Engineer: The surface to cover is a patch of helices, with neighbouring strands and loops, on an HTH arsR-type domain-containing protein.

The target sequence is: MQQPTAIPASSGPLQNQQATLLLKALADPHRQRILLCLASGERCVCELTGALNLAQSKLSFHLRVLKESGLLADRQSGRWIYYRLQPDAIEALQHWLGELREQCGTAAKPCQD

The starting minibinder, 73 residues long, is: QNYYNYYYNGFEGFGSDEEILKELEQLMKDDDSDEQKIEQLEYMYEELKKYEKKFPNALKRIKKLLKELKKRQ

Analyst: All the structures and binding outcomes here are computed, and none is measured. At the start, the binder cannot be placed reliably on the target.

Engineer: What does Lys49 to Gln do, in the binder's second helix?

Analyst: It brings a predicted gain and becomes the working design. The binder now takes a defined position, but Gln49 makes no lasting contact with the target, so contacts don't explain why.

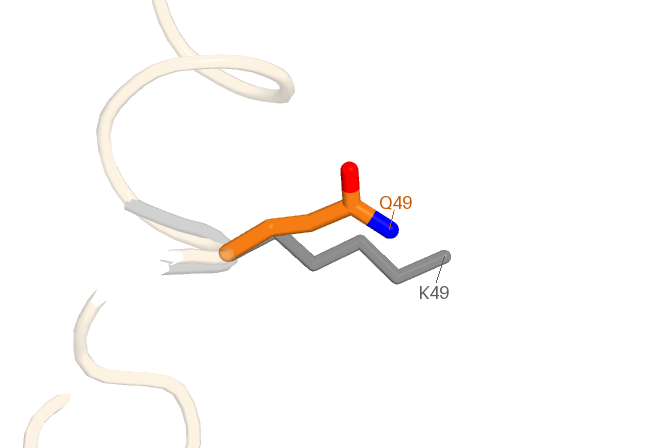
Lys49 to Gln, with the old binder overlaid on the new pose: old side chain gray, new orange, and target residues, blue in close-ups, too distant to appear. Throughout, dashed lines are the polar contacts of just the one model drawn; a bond that most other predictions lack is treated as absent in the text.

Engineer: And Gln40 to Asp, in that helix?

Analyst: A large predicted loss. Gln40 rests against the target's Lys58 and Phe61, and with Asp the binder has no dependable placement. A shorter, charged side chain probably fits poorly beside the aromatic ring, despite the nearby lysine.

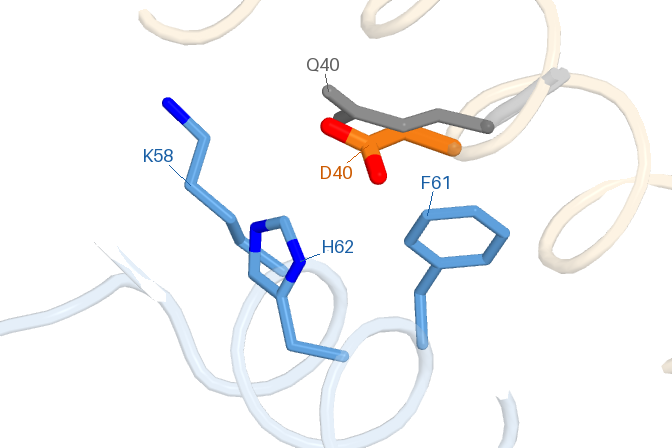
Gln40 to Asp, with target Lys58, Phe61 and His62.

Engineer: What about Gly10 to Pro in the opening loop, with Gln36 to Met in the second helix?

Analyst: The modelled interface improves, and both are kept. Gly10 has no stable partner, whereas Pro10 meets target Gln56 and Ser60. Position 36 trades a hydrogen bond to target Asp28 for packing against Phe61. The binder shifts, taking its Tyr6 off Gln56 and its Phe14 off Ser57. A stiffer loop and added nonpolar contact could each help, but neither swap is isolated.

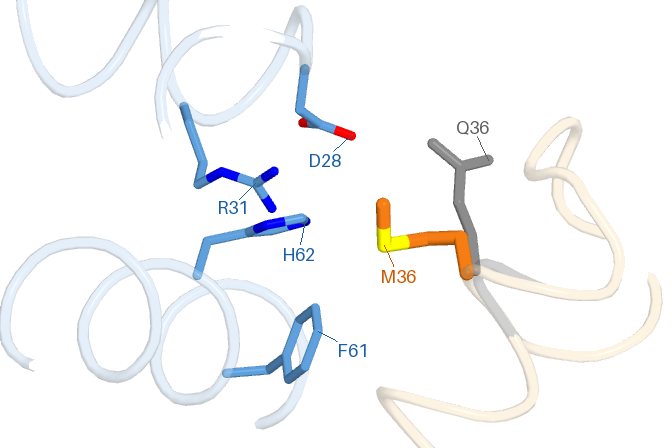
Gln36 to Met, with target Asp28, Arg31, Phe61 and His62.

Engineer: How does Tyr43 to Thr fare, in the second helix?

Analyst: The modelled interface deteriorates sharply. Tyr43 hydrogen-bonds to target Ser60 and lies against Ser60, Phe61 and Arg64. Threonine is presumably too short to span that patch, and the binder's position becomes uncertain.

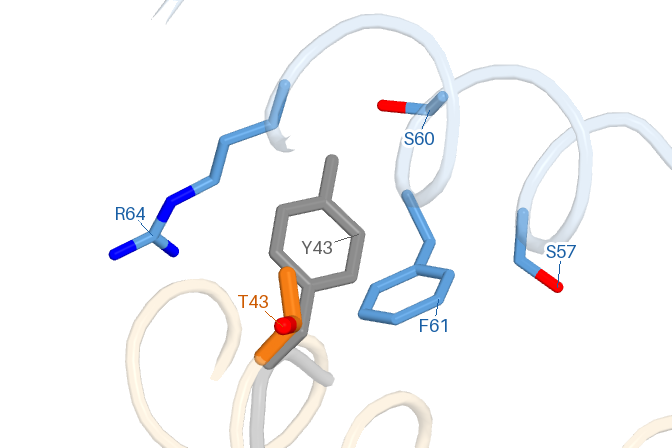
Tyr43 to Thr, overlaid on the earlier pose, with target Ser57, Ser60, Phe61 and Arg64.

Engineer: Glu23 to Ile in the first helix, plus Glu39 to Asp in the second?

Analyst: The predicted loss is large, leaving no reliable placement. Glu23 hydrogen-bonds to target Ser57, which isoleucine's side chain cannot do. Glu39 leans on target Phe61, which the shorter Asp may not reach. Either could be responsible.

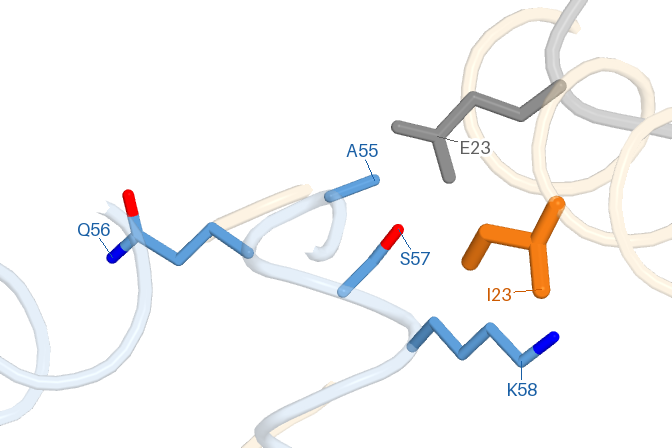
Glu23 to Ile, with target Ala55, Gln56, Ser57 and Lys58.

Engineer: What of Asn5 to Trp in the opening loop, with Tyr43 to Lys?

Analyst: This candidate shows a large predicted loss and no settled position. Asn5 only grazes target Cys46, Gln56 and Trp80. Lysine removes the ring at 43 and would put positive charge near target Arg64. Losing that ring would also account for the threonine result, though Trp5 may contribute here.

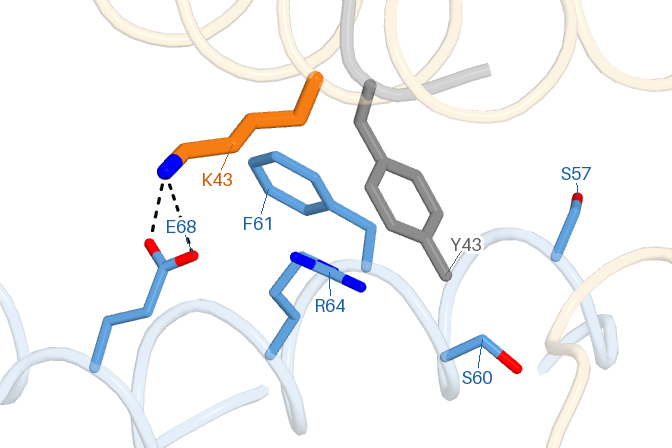
Tyr43 to Lys, with target Ser60, Phe61, Arg64 and Glu68.

Engineer: And Phe11 to Asp, in the opening loop?

Analyst: The modelled interface deteriorates. Phe11 covers target Ser57, while Asp finds no regular partner. The binder shifts and its Pro10 leaves Gln56 and Ser60, suggesting that the ring helps seat this stretch of loop.

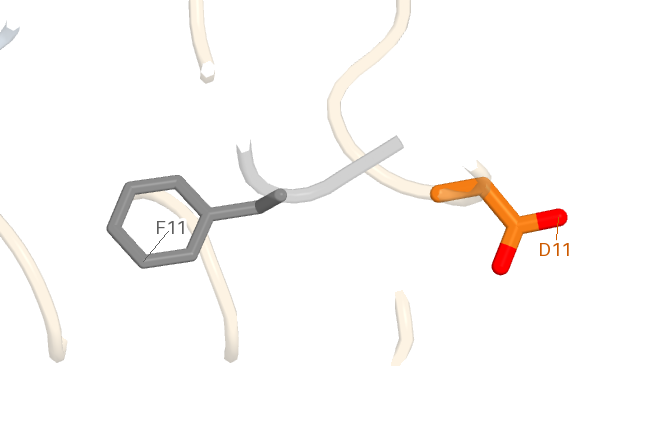
Phe11 to Asp, with the old binder overlaid on the new pose.

Engineer: What happens with Tyr7 to Pro and Ser16 to Gly, both loop positions?

Analyst: A large predicted gain, and both join the working design. Tyr7 merely brushes target Arg79, and Pro7 only skims Lys67, Asp74 and Ile81. Position 16 has no consistent contact either way. The binder's Tyr6, however, now hydrogen-bonds to target Asp74 and nestles against Asp74 and Arg75. Proline may restrict the backbone so that Tyr6 faces that strand, though the swaps' effects can't be separated.

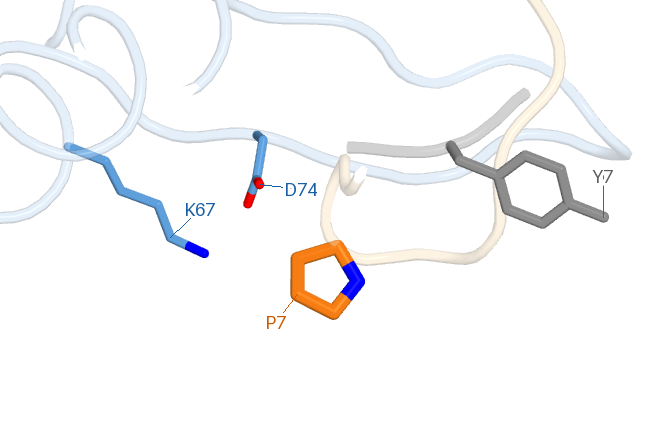
Tyr7 to Pro, with the old binder overlaid on the new pose, beside target Lys67 and Asp74.

Engineer: Ile20 to Leu and Leu21 to Phe, in the first helix?

Analyst: The modelled interface deteriorates badly. Neither position engages the target before or after, yet binder Tyr6 loses its hold on Asp74 and Arg75. Altered packing within the binder might displace the loop.

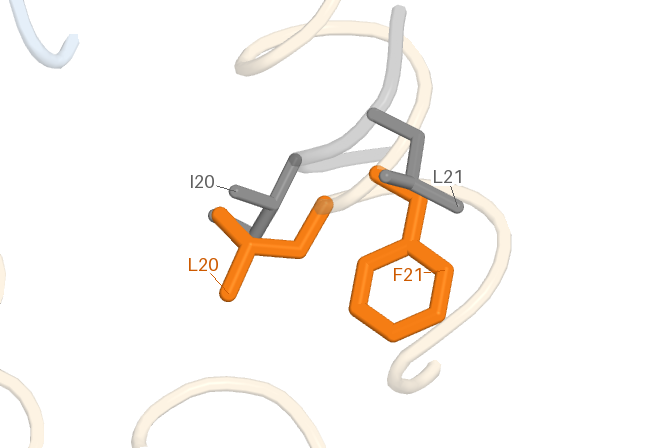
Ile20 to Leu and Leu21 to Phe, with no target residue in range.

Engineer: How about Glu19 to Ser in the first helix, with Asn57 to Lys in the third?

Analyst: That gives a large predicted loss. Both positions stay free of regular target contact. Binder Pro10 gains a backbone hydrogen bond to target Gln56, but Tyr6 parts from Asp74 and Arg75, apparently a poor trade.

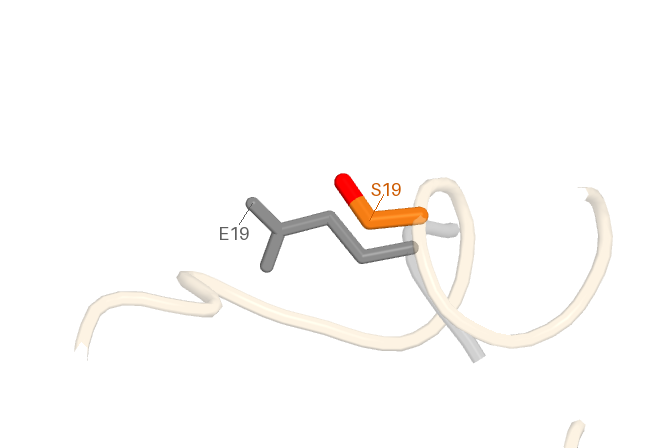
Glu19 to Ser, with no target residue in range.

Engineer: And Asn57 to Lys alone?

Analyst: The prediction is essentially unchanged, so the working design keeps Asn57. Neither side chain holds the target. That points to Glu19 to Ser, or the combination, as the trouble in the previous candidate.

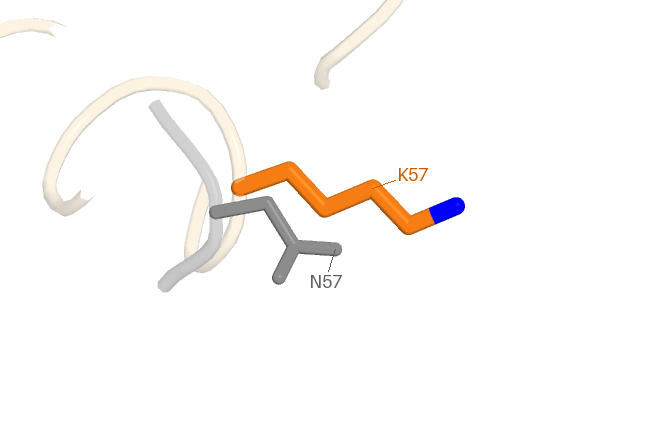
Asn57 to Lys, with no target residue nearby.

Engineer: What if Ile20 to Leu accompanies Asn57 to Lys?

Analyst: A large predicted loss follows. Neither position gains or loses a target partner, but binder Tyr6 again releases Asp74 and Arg75. Since Lys57 alone is neutral, Leu20 is the likelier cause.

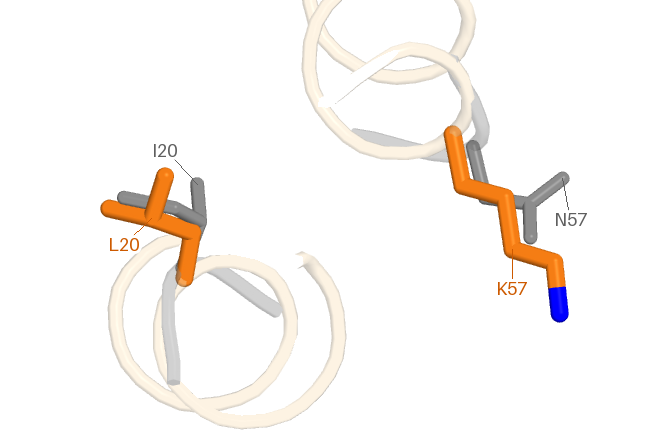
Ile20 to Leu and Asn57 to Lys, with no target residue nearby.

Engineer: Glu19 to Ser, with Leu48 to Ala in the second helix?

Analyst: The modelled interface deteriorates steeply. Neither site has a lasting target contact, before or after. Binder Pro10 picks up target Ser57, while Tyr6 loses Asp74 and Arg75. Both candidates carrying Ser19 share that loss, although trimming Leu48 could also loosen the fold.

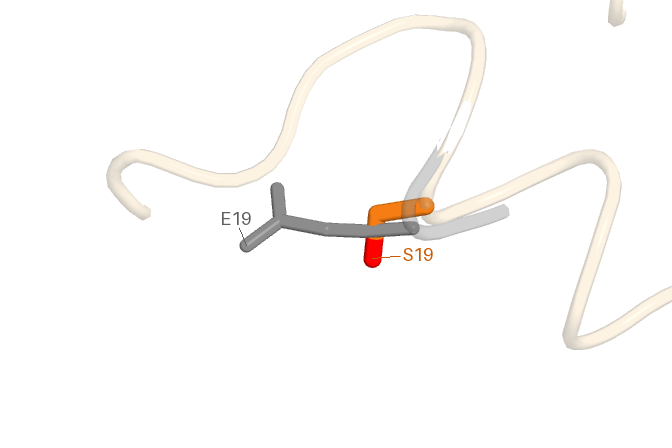
Glu19 to Ser, with no target residue close enough to draw.

Engineer: What does Ile20 to Leu do by itself?

Analyst: It is enough for a large predicted loss. Position 20 still doesn't engage the target, yet the same Tyr6 contacts disappear. The two side chains differ only in branching, so shape within the binder seems to matter for positioning the loop.

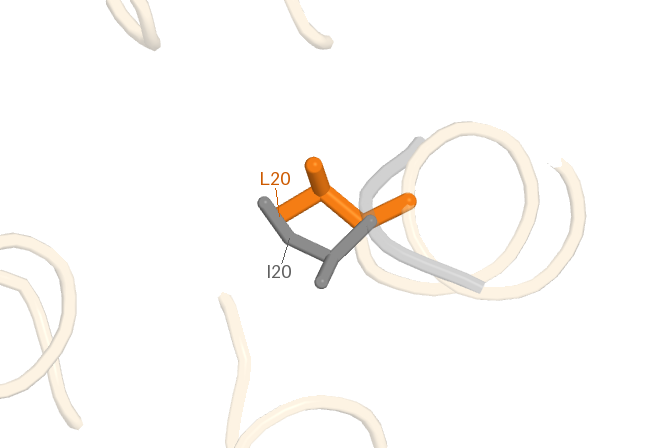
Ile20 to Leu, with no target residue in range.

Engineer: And Tyr6 to Phe with Tyr8 to Asn, in the opening loop?

Analyst: The modelled interface deteriorates greatly. Tyr6 lies along target Asp74, Arg75, Gln76 and Ile81. Phe lacks the hydroxyl to bond with Asp74, and sits against Val45 and Gln56 instead. Tyr8 covers target Val45, Leu59, Ser60, Leu63 and Ile81, a mostly nonpolar patch that small, polar Asn abandons. The binder shifts: its Pro10 exchanges packing on Gln56 for a backbone hydrogen bond, and its Asp32 loses a hydrogen bond to target His30. Both swaps plausibly contribute.

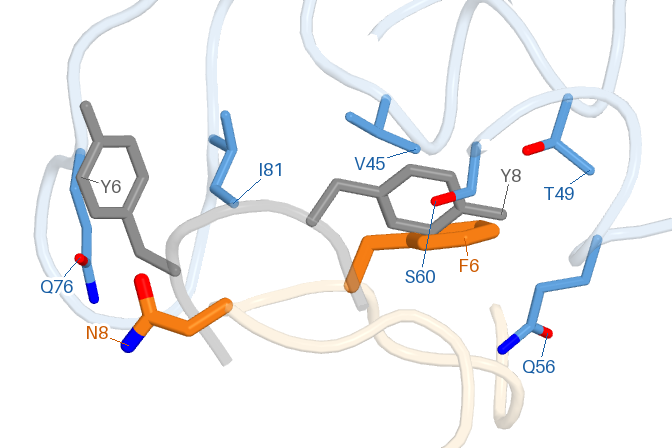
Tyr6 to Phe and Tyr8 to Asn, with the old binder overlaid on the new pose, near target Val45, Gln56, Ser60, Gln76 and Ile81.

Engineer: What about Glu52 to Pro, in the loop after the second helix?

Analyst: It yields a predicted loss. Neither residue keeps contact with the target. Binder Pro10 gains a backbone hydrogen bond to Gln56, while Tyr6 lets go of Asp74 and Arg75. Proline may strain the turn, but the contacts don't show how that reaches Tyr6.

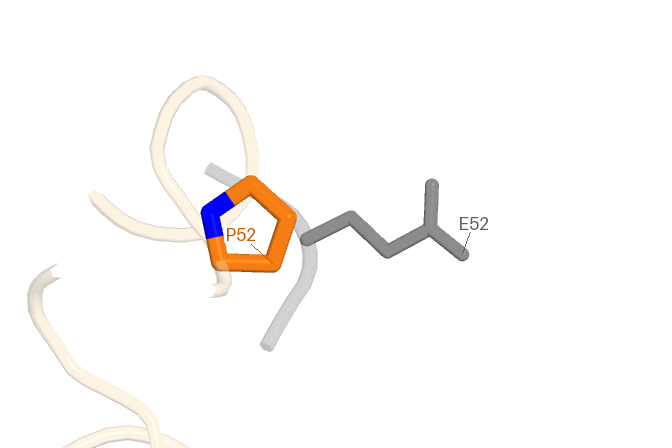
Glu52 to Pro, with no target residue nearby.

Engineer: Which candidate is best overall?

Analyst: The one carrying Lys49 to Gln, Gly10 to Pro, Gln36 to Met, Tyr7 to Pro and Ser16 to Gly. It shows a large predicted gain over the start, with a confidently modelled interface.

Its sequence is: QNYYNYPYNPFEGFGGDEEILKELEQLMKDDDSDEMKIEQLEYMYEELQKYEKKFPNALKRIKKLLKELKKRQ

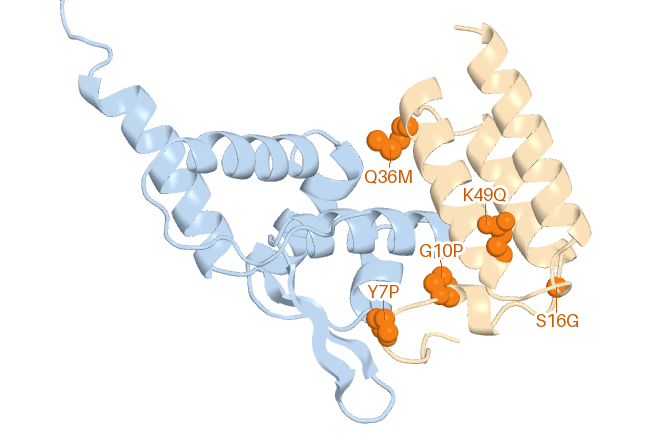
The whole final complex, target pale blue and binder pale orange, with side chains that differ from the start as orange spheres.

Engineer: So what does this target want from a binder?

Analyst: The predictions favor an aromatic loop, with Tyr6 hydrogen-bonding to target Asp74, Tyr8 on the nonpolar patch around Val45, Leu59, Leu63 and Ile81, and Phe11 on Ser57. Prolines at binder positions 7 and 10 may help shape it.

From the binder's helices, they favor Tyr43 across target Ser60, Phe61 and Arg64, the long side chains of Met36, Glu39 and Gln40 around Phe61, and Glu23 hydrogen-bonding to Ser57. Acidic binder residues match the target's positive charges: Asp30 and Asp32 form salt bridges with Lys58, and Glu46 and Glu47 with Arg64.

They disfavor removing the rings at binder positions 11 and 43, or putting Asp at 40. They also favor keeping Ile20, Glu52 and probably Glu19, since even swaps away from the interface can cost Tyr6 its modelled hold on the target.